The target is a ubiquitin-like domain-containing protein from Scenedesmaceae: MDLGQLEATKAAWGDERAKEIAQEEGQDCSIVLQLPDGTQHPHTFKMGATVAYVKLQVEQAYSIPMGKQKLTTSQGKTLIDPLSLADCPGITPDAACLVLVSEIGE

The starting binder is an antibody Fv: VH: QVQLQQSGTELKKPGASVKISCKATGYTFTLYPIEWIKQRPGHGLEWIGEIFPVAGLANYNENFKGKATFTANTSSNTVYMQLSSLTSEDSAVYYCARLLSHLTFQYWGQGTLVTVSA VL: DIVMTQSQKFMSTSVGDRVSVTCKASQNDDYVLAWYQEKPGQSPKTLIYSTGRPPSGVPDRFTGSASGTDFTLTITNVQSEDLAEYFCQQLSESRMTFGGGTKLEIK

Modelled complex:
């Protein structure tokens, strides 16, 4: 997870820029990623992060190629790559959200 | 400030190619895709496709497959769109844009005019 | 593909009026709808995402609504600076499409 590096980068930019970035990126949300093997892994993302960014973190952490990932909520809604988490149905900062990671076959 | 700065006007002959740049500043380049949009008078706006710079992953409108190719250079925070085999139908203003959540204001580049004439 | 249709190409109104710009999707789907404003000689500007808050700096007199496949951008208390072309846009799983635009003229 590169959130610590991102936060250090924000601090280096100064107070005014840091405020703009925080407003743009939104609050933290807790996402529990359930991998294809059924294991669950808690993560923290900003509500302004895109689904594509989440998929990249999954690839880096779990070696599932980003292009083969399908992310769905427990309600069955597919998360669309260009949307931020704030735009995704069923994703809220108020509680941990379960997101299922499946691998798309050919 | 978020800024998308595009390369300048292009004058091209039919059959040539053109490469338009879009340099992103003021935000973390890898967090968001960049969209490419075509605007011709009388034809409204057409989505050409998008690129996710962190992965170089591109999504193309079917109507632009074979016409447009996207690349990204993460060391210079720049994305590129190449248009091949230019015809008069490719004469347009081309925009790059950052599509974002409702939490932030979307930003558009200033546009790049491409004119294709014999 | 989802076709977005803005059936009125031109609308005329007066300062202080309430006006509604409409957009119809060709099919029902899980999509996010947005509205853009384009003033002459300027790049388009995002006004509304239908599923969340408007972007910072957008006046509250711009609102979006939906009923099935019918989508509406409402402008209350129209101002002279609202002279522009307005586009709807949808985003679904892998594709964006735009409406053809509606030019708003102020009498």
């Amino acid at each position: 997870m590169d959130l610590g590096q991102l936060e250090a980068t924000k601090a280096a930019w100064g107070d005014e820029r840091a405020k703009e970035i925080a407003q743009e990126e939104g609050q933290d949300c807790s996402i529990v990623l359930q991998l294809p093997d059924g294991t669950q892994h808690p993560h923290t993302f900003k509500m302004g992060a895109t689904v594509a960014y989440v998929k990249l973190q999954v690839e880096q952490a779990y070696s599932i190629p980003m292009g083969k990932q399908k992310l769905t909520t427990s309600q069955g809604k597919t998360l669309i790559d260009p949307l931020s988490l704030a735009d995704c149905p069923g994703i809220t900062p108020d509680a941990a959200c379960l997101v299922l990671v499946s691998e798309i076959g050919e | 400030q978020v800024q998308l700065q595009q390369s300048g006007t292009e004058l091209k002959k039919p059959g040539a190619s053109v490469k338009i740049s879009c340099k992103a500043t003021g935000y973390t380049f890898t967090l968001y895709p960049i969209e490419w949009i075509k605007q011709r008078p009388g034809h409204g706006l057409e989505w050409i496709g998008e690129i996710f710079p962190v992965a170089g992953l591109a999504n193309y409108n079917e109507n632009f497959k074979g016409k447009a190719t996207f690349t990204a250079n993460t060391s210079s925070n720049t994305v590129y769109m190449q248009l091949s085999s230019l015809t008069s139908e490719d004469s347009a203003v081309y925009y790059c844009a950052r599509l974002l959540s409702h939490l932030t204001f979307q930003y558009w580049g200033q546009g790049t005019l491409v004119t294709v004439s014999a | 593909d989802i076709v977005m249709t803005q059936s009125q190409k031109f609308m005329s109104t007066s300062v202080g009026d309430r006006v509604s710009v409409t957009c119809k999707a060709s099919q029902n789907d899980d999509y996010v709808l947005a509205w853009y404003q384009e003033k002459p000689g300027q790049s388009p500007k995002t006004l509304i995402y239908s599923t969340g808050r408007p972007p910072s700096g957008v006046p509250d007199r711009f609102t979006g609504s939906a009923s099935g496949t019918d989508f509406t951008l409402t402008i209350t208390n129209v101002q002279s600076e609202d002279l522009a072309e307005y586009f709807c846009q949808q985003l679904s799983e892998s594709r964006m499409t735009f409406g053809g635009g509606t030019k708003l003229e102020i009498k």

The site combines helical target residues, including acidic E24 and D87, with loops, including the stretch I80, D81, P82, L83. HC and LC mark the binder's heavy and light chains, each numbered sequentially. Every structure and outcome here is computed, with nothing measured in a lab. Each variant is compared with the baseline, the best design so far.

Q: The starting design has no reliable pose from which to read contacts. Is the HC L103A + LC S92Y + LC S94E variant a stronger binder?

A: Yes, it is predicted to be stronger, and becomes the baseline. LC E94 packs against target I80 and hydrogen-bonds to the backbone of D81, despite their like charges. The other two make no lasting contact, though any of the three could be responsible.

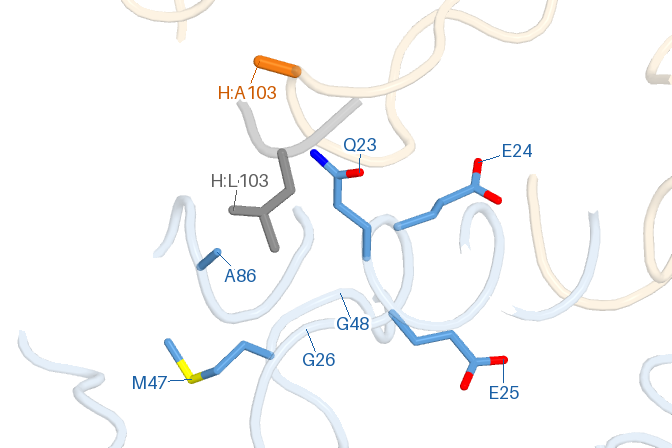
HC L103A near target E24, G48 and A86, with the old side chain gray, the new one orange and target residues blue. In every panel, a dashed line is a polar contact in that particular model; the text counts only contacts that most of the models share.

Q: HC T104 grazes target Q23, LC D30 forms a salt bridge with K77, and LC E94 holds I80 and D81. Will HC T104Y + LC D30Q + LC E94Y let the binder engage more strongly?

A: No, less strongly in the prediction, with no dependable pose. Neutral glutamine cannot keep the salt bridge, and either tyrosine might crowd the interface.

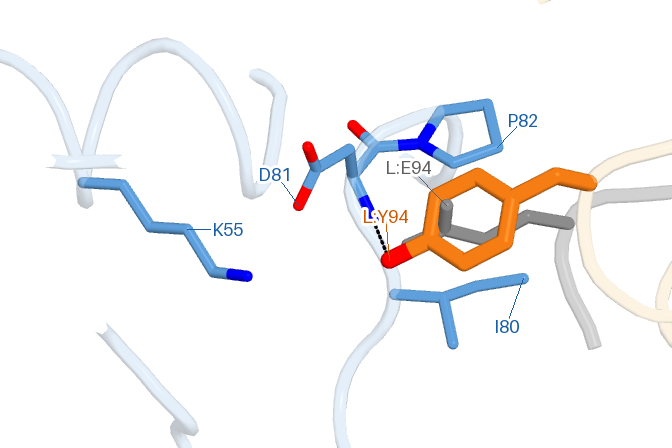
LC E94Y beside target I80, D81 and P82.

Q: HC L99 has no steady contact, and HC S101 brushes target E24. Would you expect HC L99S + HC S101R to help?

A: No, it should hinder engagement severely, and the pose becomes uncertain. The old contacts do not explain this; perhaps the leucine supports the shape of CDR-H3.

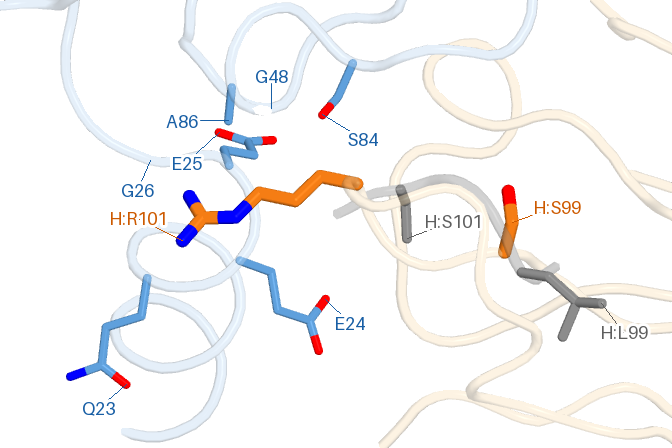
HC L99S and HC S101R near target E24, S84 and A86.

Q: HC F52 packs against target A52, D81 and P82, LC Y49 hydrogen-bonds to D87, and LC E94 sits on I80. Does HC F52Y + LC Y49K + LC E94M hold on as well as before?

A: No, its predicted hold is far weaker, with no reliable pose. Three contact points change together, so the cause is unresolved. One possibility is that the snug site around HC F52 has no room for a hydroxyl.

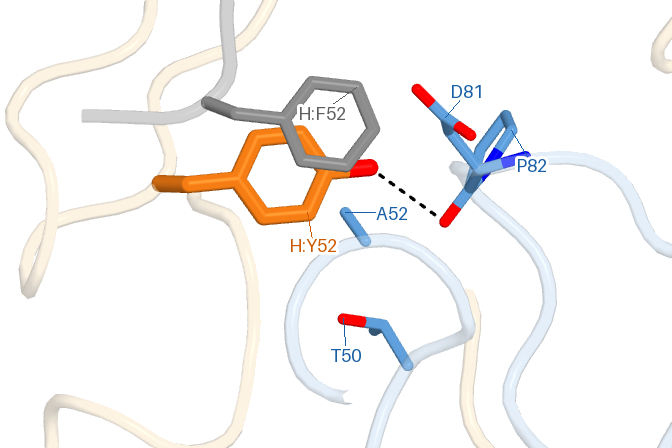
HC F52Y among target T50, A52, D81 and P82.

Q: HC T28 grazes target M1, HC T30 has no steady partner, and LC L91 packs against I80 and P82. With HC T28P + HC T30I + LC L91I, does the binder become less sticky?

A: No, it is modelled as about equally sticky, and the baseline stays. LC I91 keeps P82 but loses I80, while neither HC residue makes steady contact. A similar hydrophobic side chain seems adequate at LC 91.

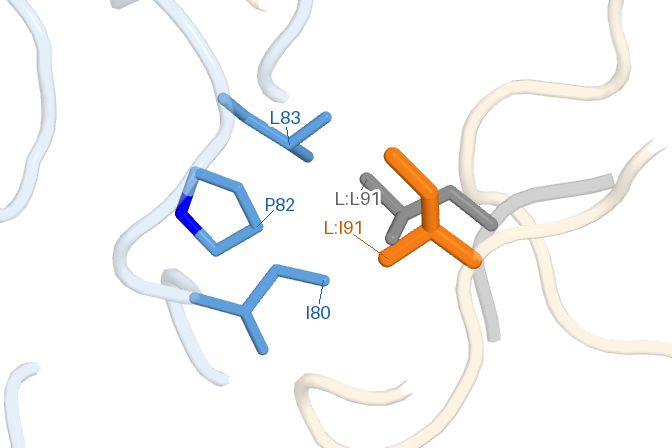
LC L91I beside target I80, P82 and L83.

Q: HC F105 packs against target E20 and E24. LC Y31 lies on K77, I80 and L83 and hydrogen-bonds to the T78 backbone, while LC E93 brushes I80. Is HC F105G + LC Y31L + LC E93N a stronger binder?

A: No, it is predicted to be weaker, and cannot be placed with confidence. Losing two aromatic rings and a hydroxyl may cost packing and a hydrogen bond, and glycine may loosen CDR-H3.

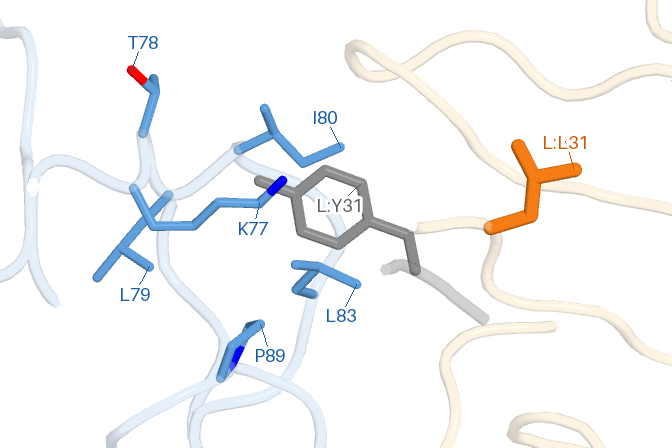
LC Y31L, laid onto the earlier pose, near target K77, T78, I80 and L83.

Q: HC F105 rests on target E20 and E24, and LC V32 just reaches L83. Will HC F105N + LC V32T let the binder engage more strongly?

A: No, about as strongly by prediction, so neither is kept. HC N105 has no steady contact, and LC T32 brushes D87. The HC 105 ring appears dispensable, so its loss alone probably does not explain the previous variant.

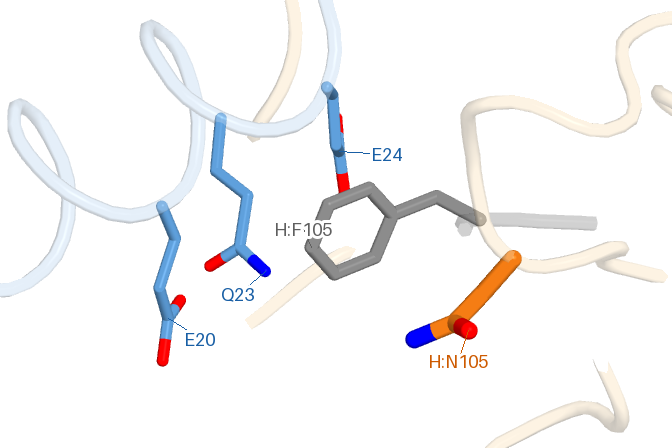
HC F105N near target E20, Q23 and E24.

Q: HC Y32 grazes target E24, G48 and T50, and HC L57 grazes D81. HC H102 hydrogen-bonds to the E24 backbone and packs against A86. Would you expect HC Y32R + HC L57T + HC H102G to help?

A: Yes, it should help, and this becomes the baseline. HC R32 forms a salt bridge with target E24 and hydrogen-bonds to the backbones of E24 and G48. HC G102 brushes D87, HC T57 has no steady contact, and HC A55 gains packing on M66. Arginine's long, positive side chain suits an acid flanked by backbone carbonyls, though its share of the gain is not isolated.

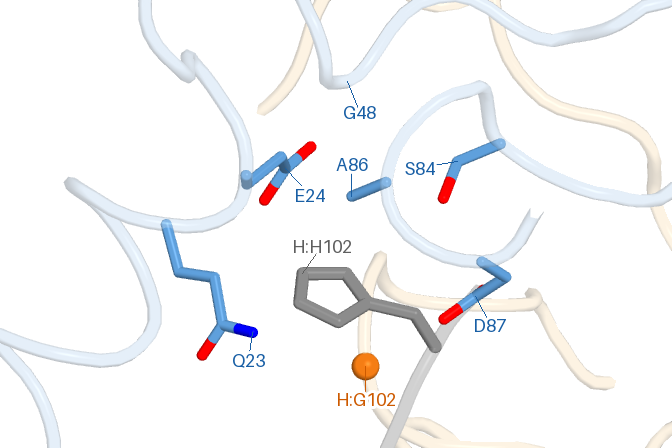
HC H102G near target E24, A86 and D87.

Q: HC V54 packs against target L56, and LC M96 has no steady contact. Does HC V54E + LC M96F hold on as well as before?

A: No, it is computed to hold on less well. HC E54 still meets L56 and LC F96 reaches P82, but the pose shifts. HC R32 loses its bond to the E24 backbone, and LC Y49 lets go of D87. A charge pressed against leucine is a plausible cause.

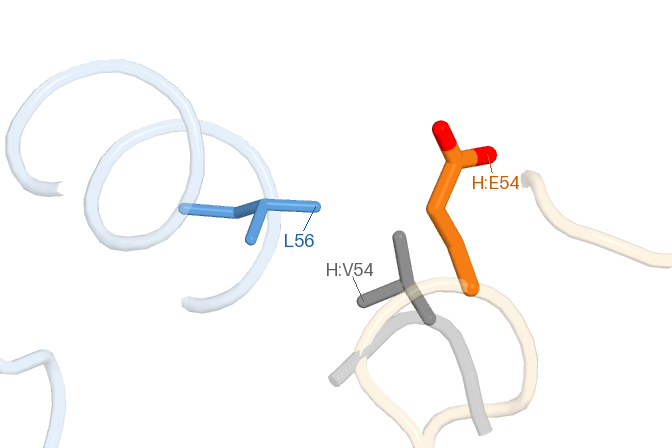
HC V54E beside target L56.

Q: HC S101 now grazes target D87, LC V32 grazes L83, and LC E93 has no steady partner. With HC S101R + LC V32D + LC E93S, does the binder become less sticky?

A: No, predicted stickiness is about the same, and the baseline stays. HC R101 only brushes S84 and D87, neither new LC residue makes steady contact, and LC Y49 loses D87. Placing opposite charges close together does not guarantee a salt bridge.

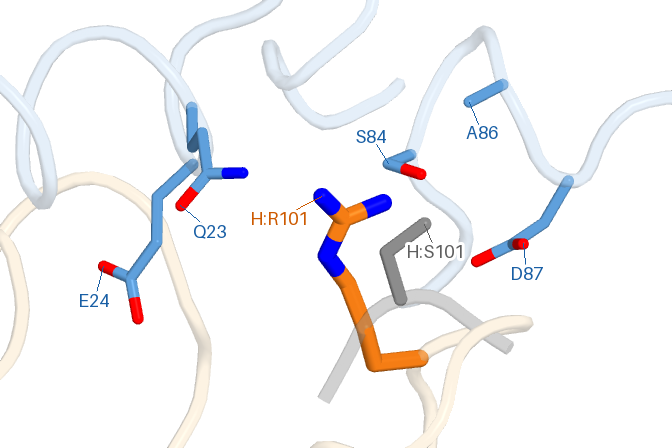
HC S101R near target S84 and D87, with the old binder laid onto the new pose.

Q: From the same light contacts with target D87 and L83, is HC S101R + LC V32D alone a stronger binder?

A: Yes, it is predicted to be stronger, and both are carried forward. In a shifted pose, HC R101 forms a salt bridge with D87, HC L31 packs against E24 and LC M96 against P82. LC D32 has no steady contact, and LC Y49 again loses D87. Only LC 93 differs from the previous variant, so glutamate is favored over serine here, perhaps through an indirect effect on the pose.

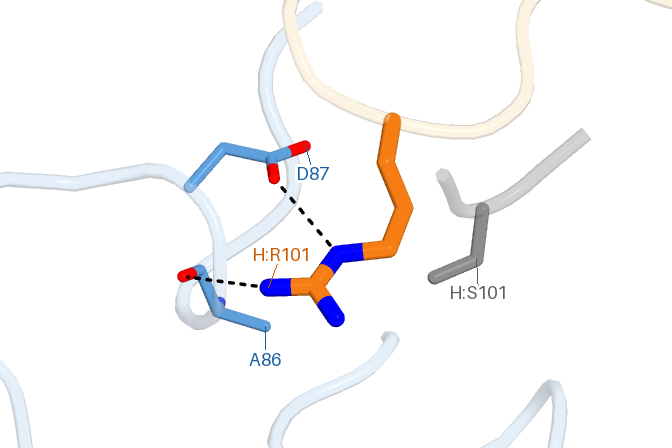
HC S101R near target A86 and D87, with the old binder laid onto the new pose.

Q: The backbone of HC G102 now hydrogen-bonds to target D87, and LC D29 grazes K77. Will HC G102A + LC D29V let the binder engage more strongly?

A: No, less strongly in the model. HC A102 only brushes D87, and LC V29 has no steady contact. The pose shifts, gaining contacts with target E20 while the LC loses some with T78, I80 and L83. Glycine may allow the backbone geometry that the D87 bond needs.

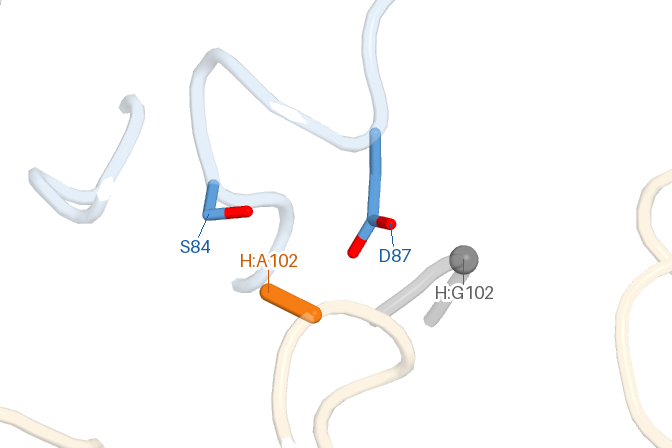
HC G102A near target S84 and D87, with the old binder laid onto the new pose.

Q: HC L31 packs against target E24, and HC R101 pairs with D87. Would you expect HC L31Y + HC R101K to help?

A: No, it should hinder engagement. HC Y31 packs against G48, A49, T50 and Y53, with a backbone hydrogen bond to T50. However, HC K101 hardly reaches D87, HC R32 loses its bond to G48, and HC A55 leaves M66. The added packing may not repay the lost polar contacts.

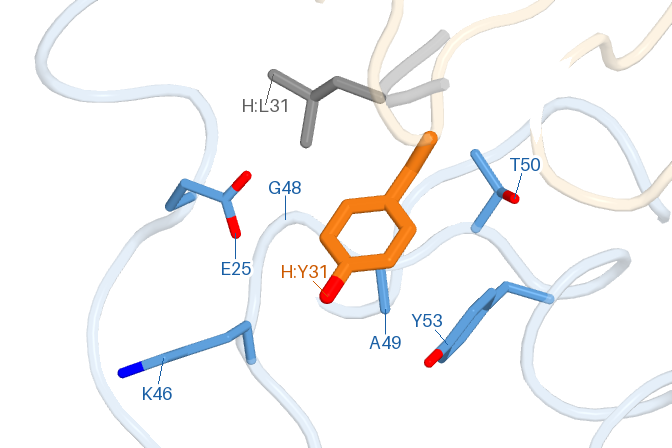
HC L31Y near target G48, T50 and Y53, with the old binder laid onto the new pose.

Q: HC F52 packs against target A52, D81 and P82, and HC R98 forms a salt bridge with E24. Does HC F52M + HC R98K hold on as well as before?

A: No, the predicted hold is much weaker, with no trustworthy pose. Methionine lacks the flat ring, and lysine keeps the charge without arginine's reach or multiple hydrogen-bond donors. Either could matter.

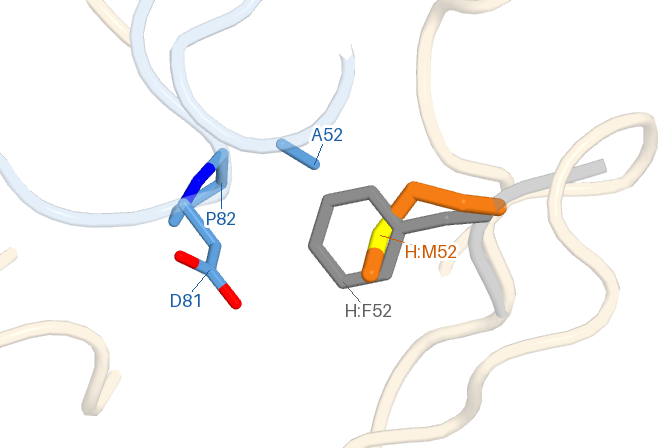
HC F52M, laid onto the earlier pose, near target A52, D81 and P82.

Q: LC R53 has no steady contact, and LC M96 packs against target P82. With LC R53K + LC M96F, does the binder become less sticky?

A: No, it is predicted to become stickier, and both are kept. LC F96 packs against P82, LC K53 makes no steady contact, and LC E94 no longer sits near the like charge of D81. Aromatic rings pack well on proline, which may contribute. LC M96F also appeared in a weaker variant, casting more suspicion on its partner there, HC V54E.

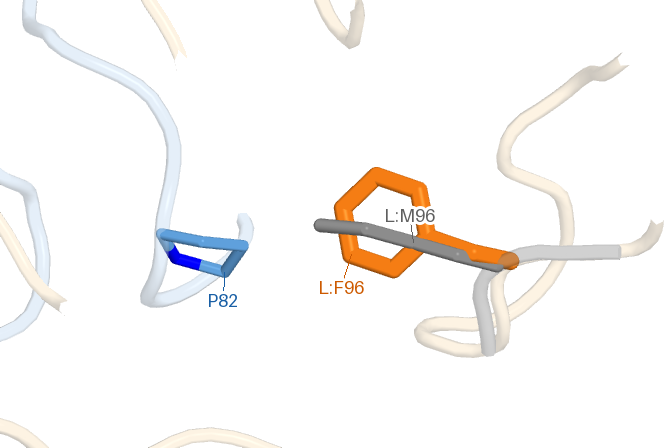
LC M96F beside target P82.

This variant is the best overall, with a confident modelled interface and far better predicted binding than the start: VH: QVQLQQSGTELKKPGASVKISCKATGYTFTLRPIEWIKQRPGHGLEWIGEIFPVAGTANYNENFKGKATFTANTSSNTVYMQLSSLTSEDSAVYYCARLLRGATFQYWGQGTLVTVSA VL: DIVMTQSQKFMSTSVGDRVSVTCKASQNDDYDLAWYQEKPGQSPKTLIYSTGKPPSGVPDRFTGSASGTDFTLTITNVQSEDLAEYFCQQLYEERFTFGGGTKLEIK

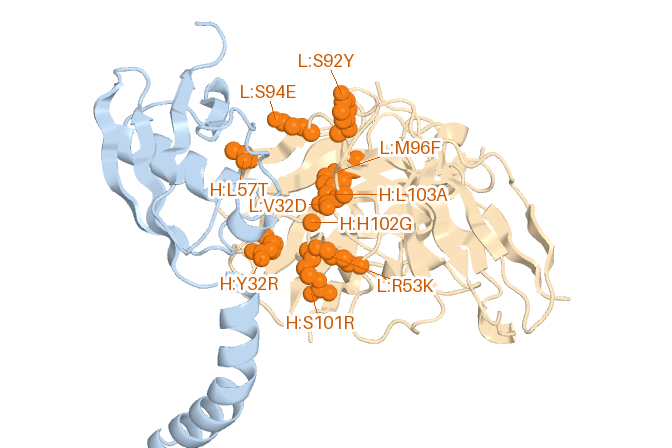
The final complex, target pale blue and binder pale orange, with side chains that differ from the start as orange spheres.

The predictions favor hydrophobic and aromatic packing around target I80, P82 and L83, supplied by HC P33, F52 and L99 and LC L91 and F96. Along this stretch, LC E94 packs against I80 and HC N59 hydrogen-bonds to D81. Near target E24 they favor arginines: HC R98 for a salt bridge, and HC R32 for bonds to the E24 and G48 backbones. At target D87 they favor the backbone bond from HC G102, with HC R101 alongside, although its salt bridge is not seen in the final model. Small nonpolar HC V54 and A55 suit target Y53, L56 and M66.

The predictions argue against a charge at HC 54, replacing HC F52 or LC Y31, and trading interface arginines for lysine, or LC E93 for serine. Except for the last, these cautions come from combined substitutions, so the individual culprits remain inferences.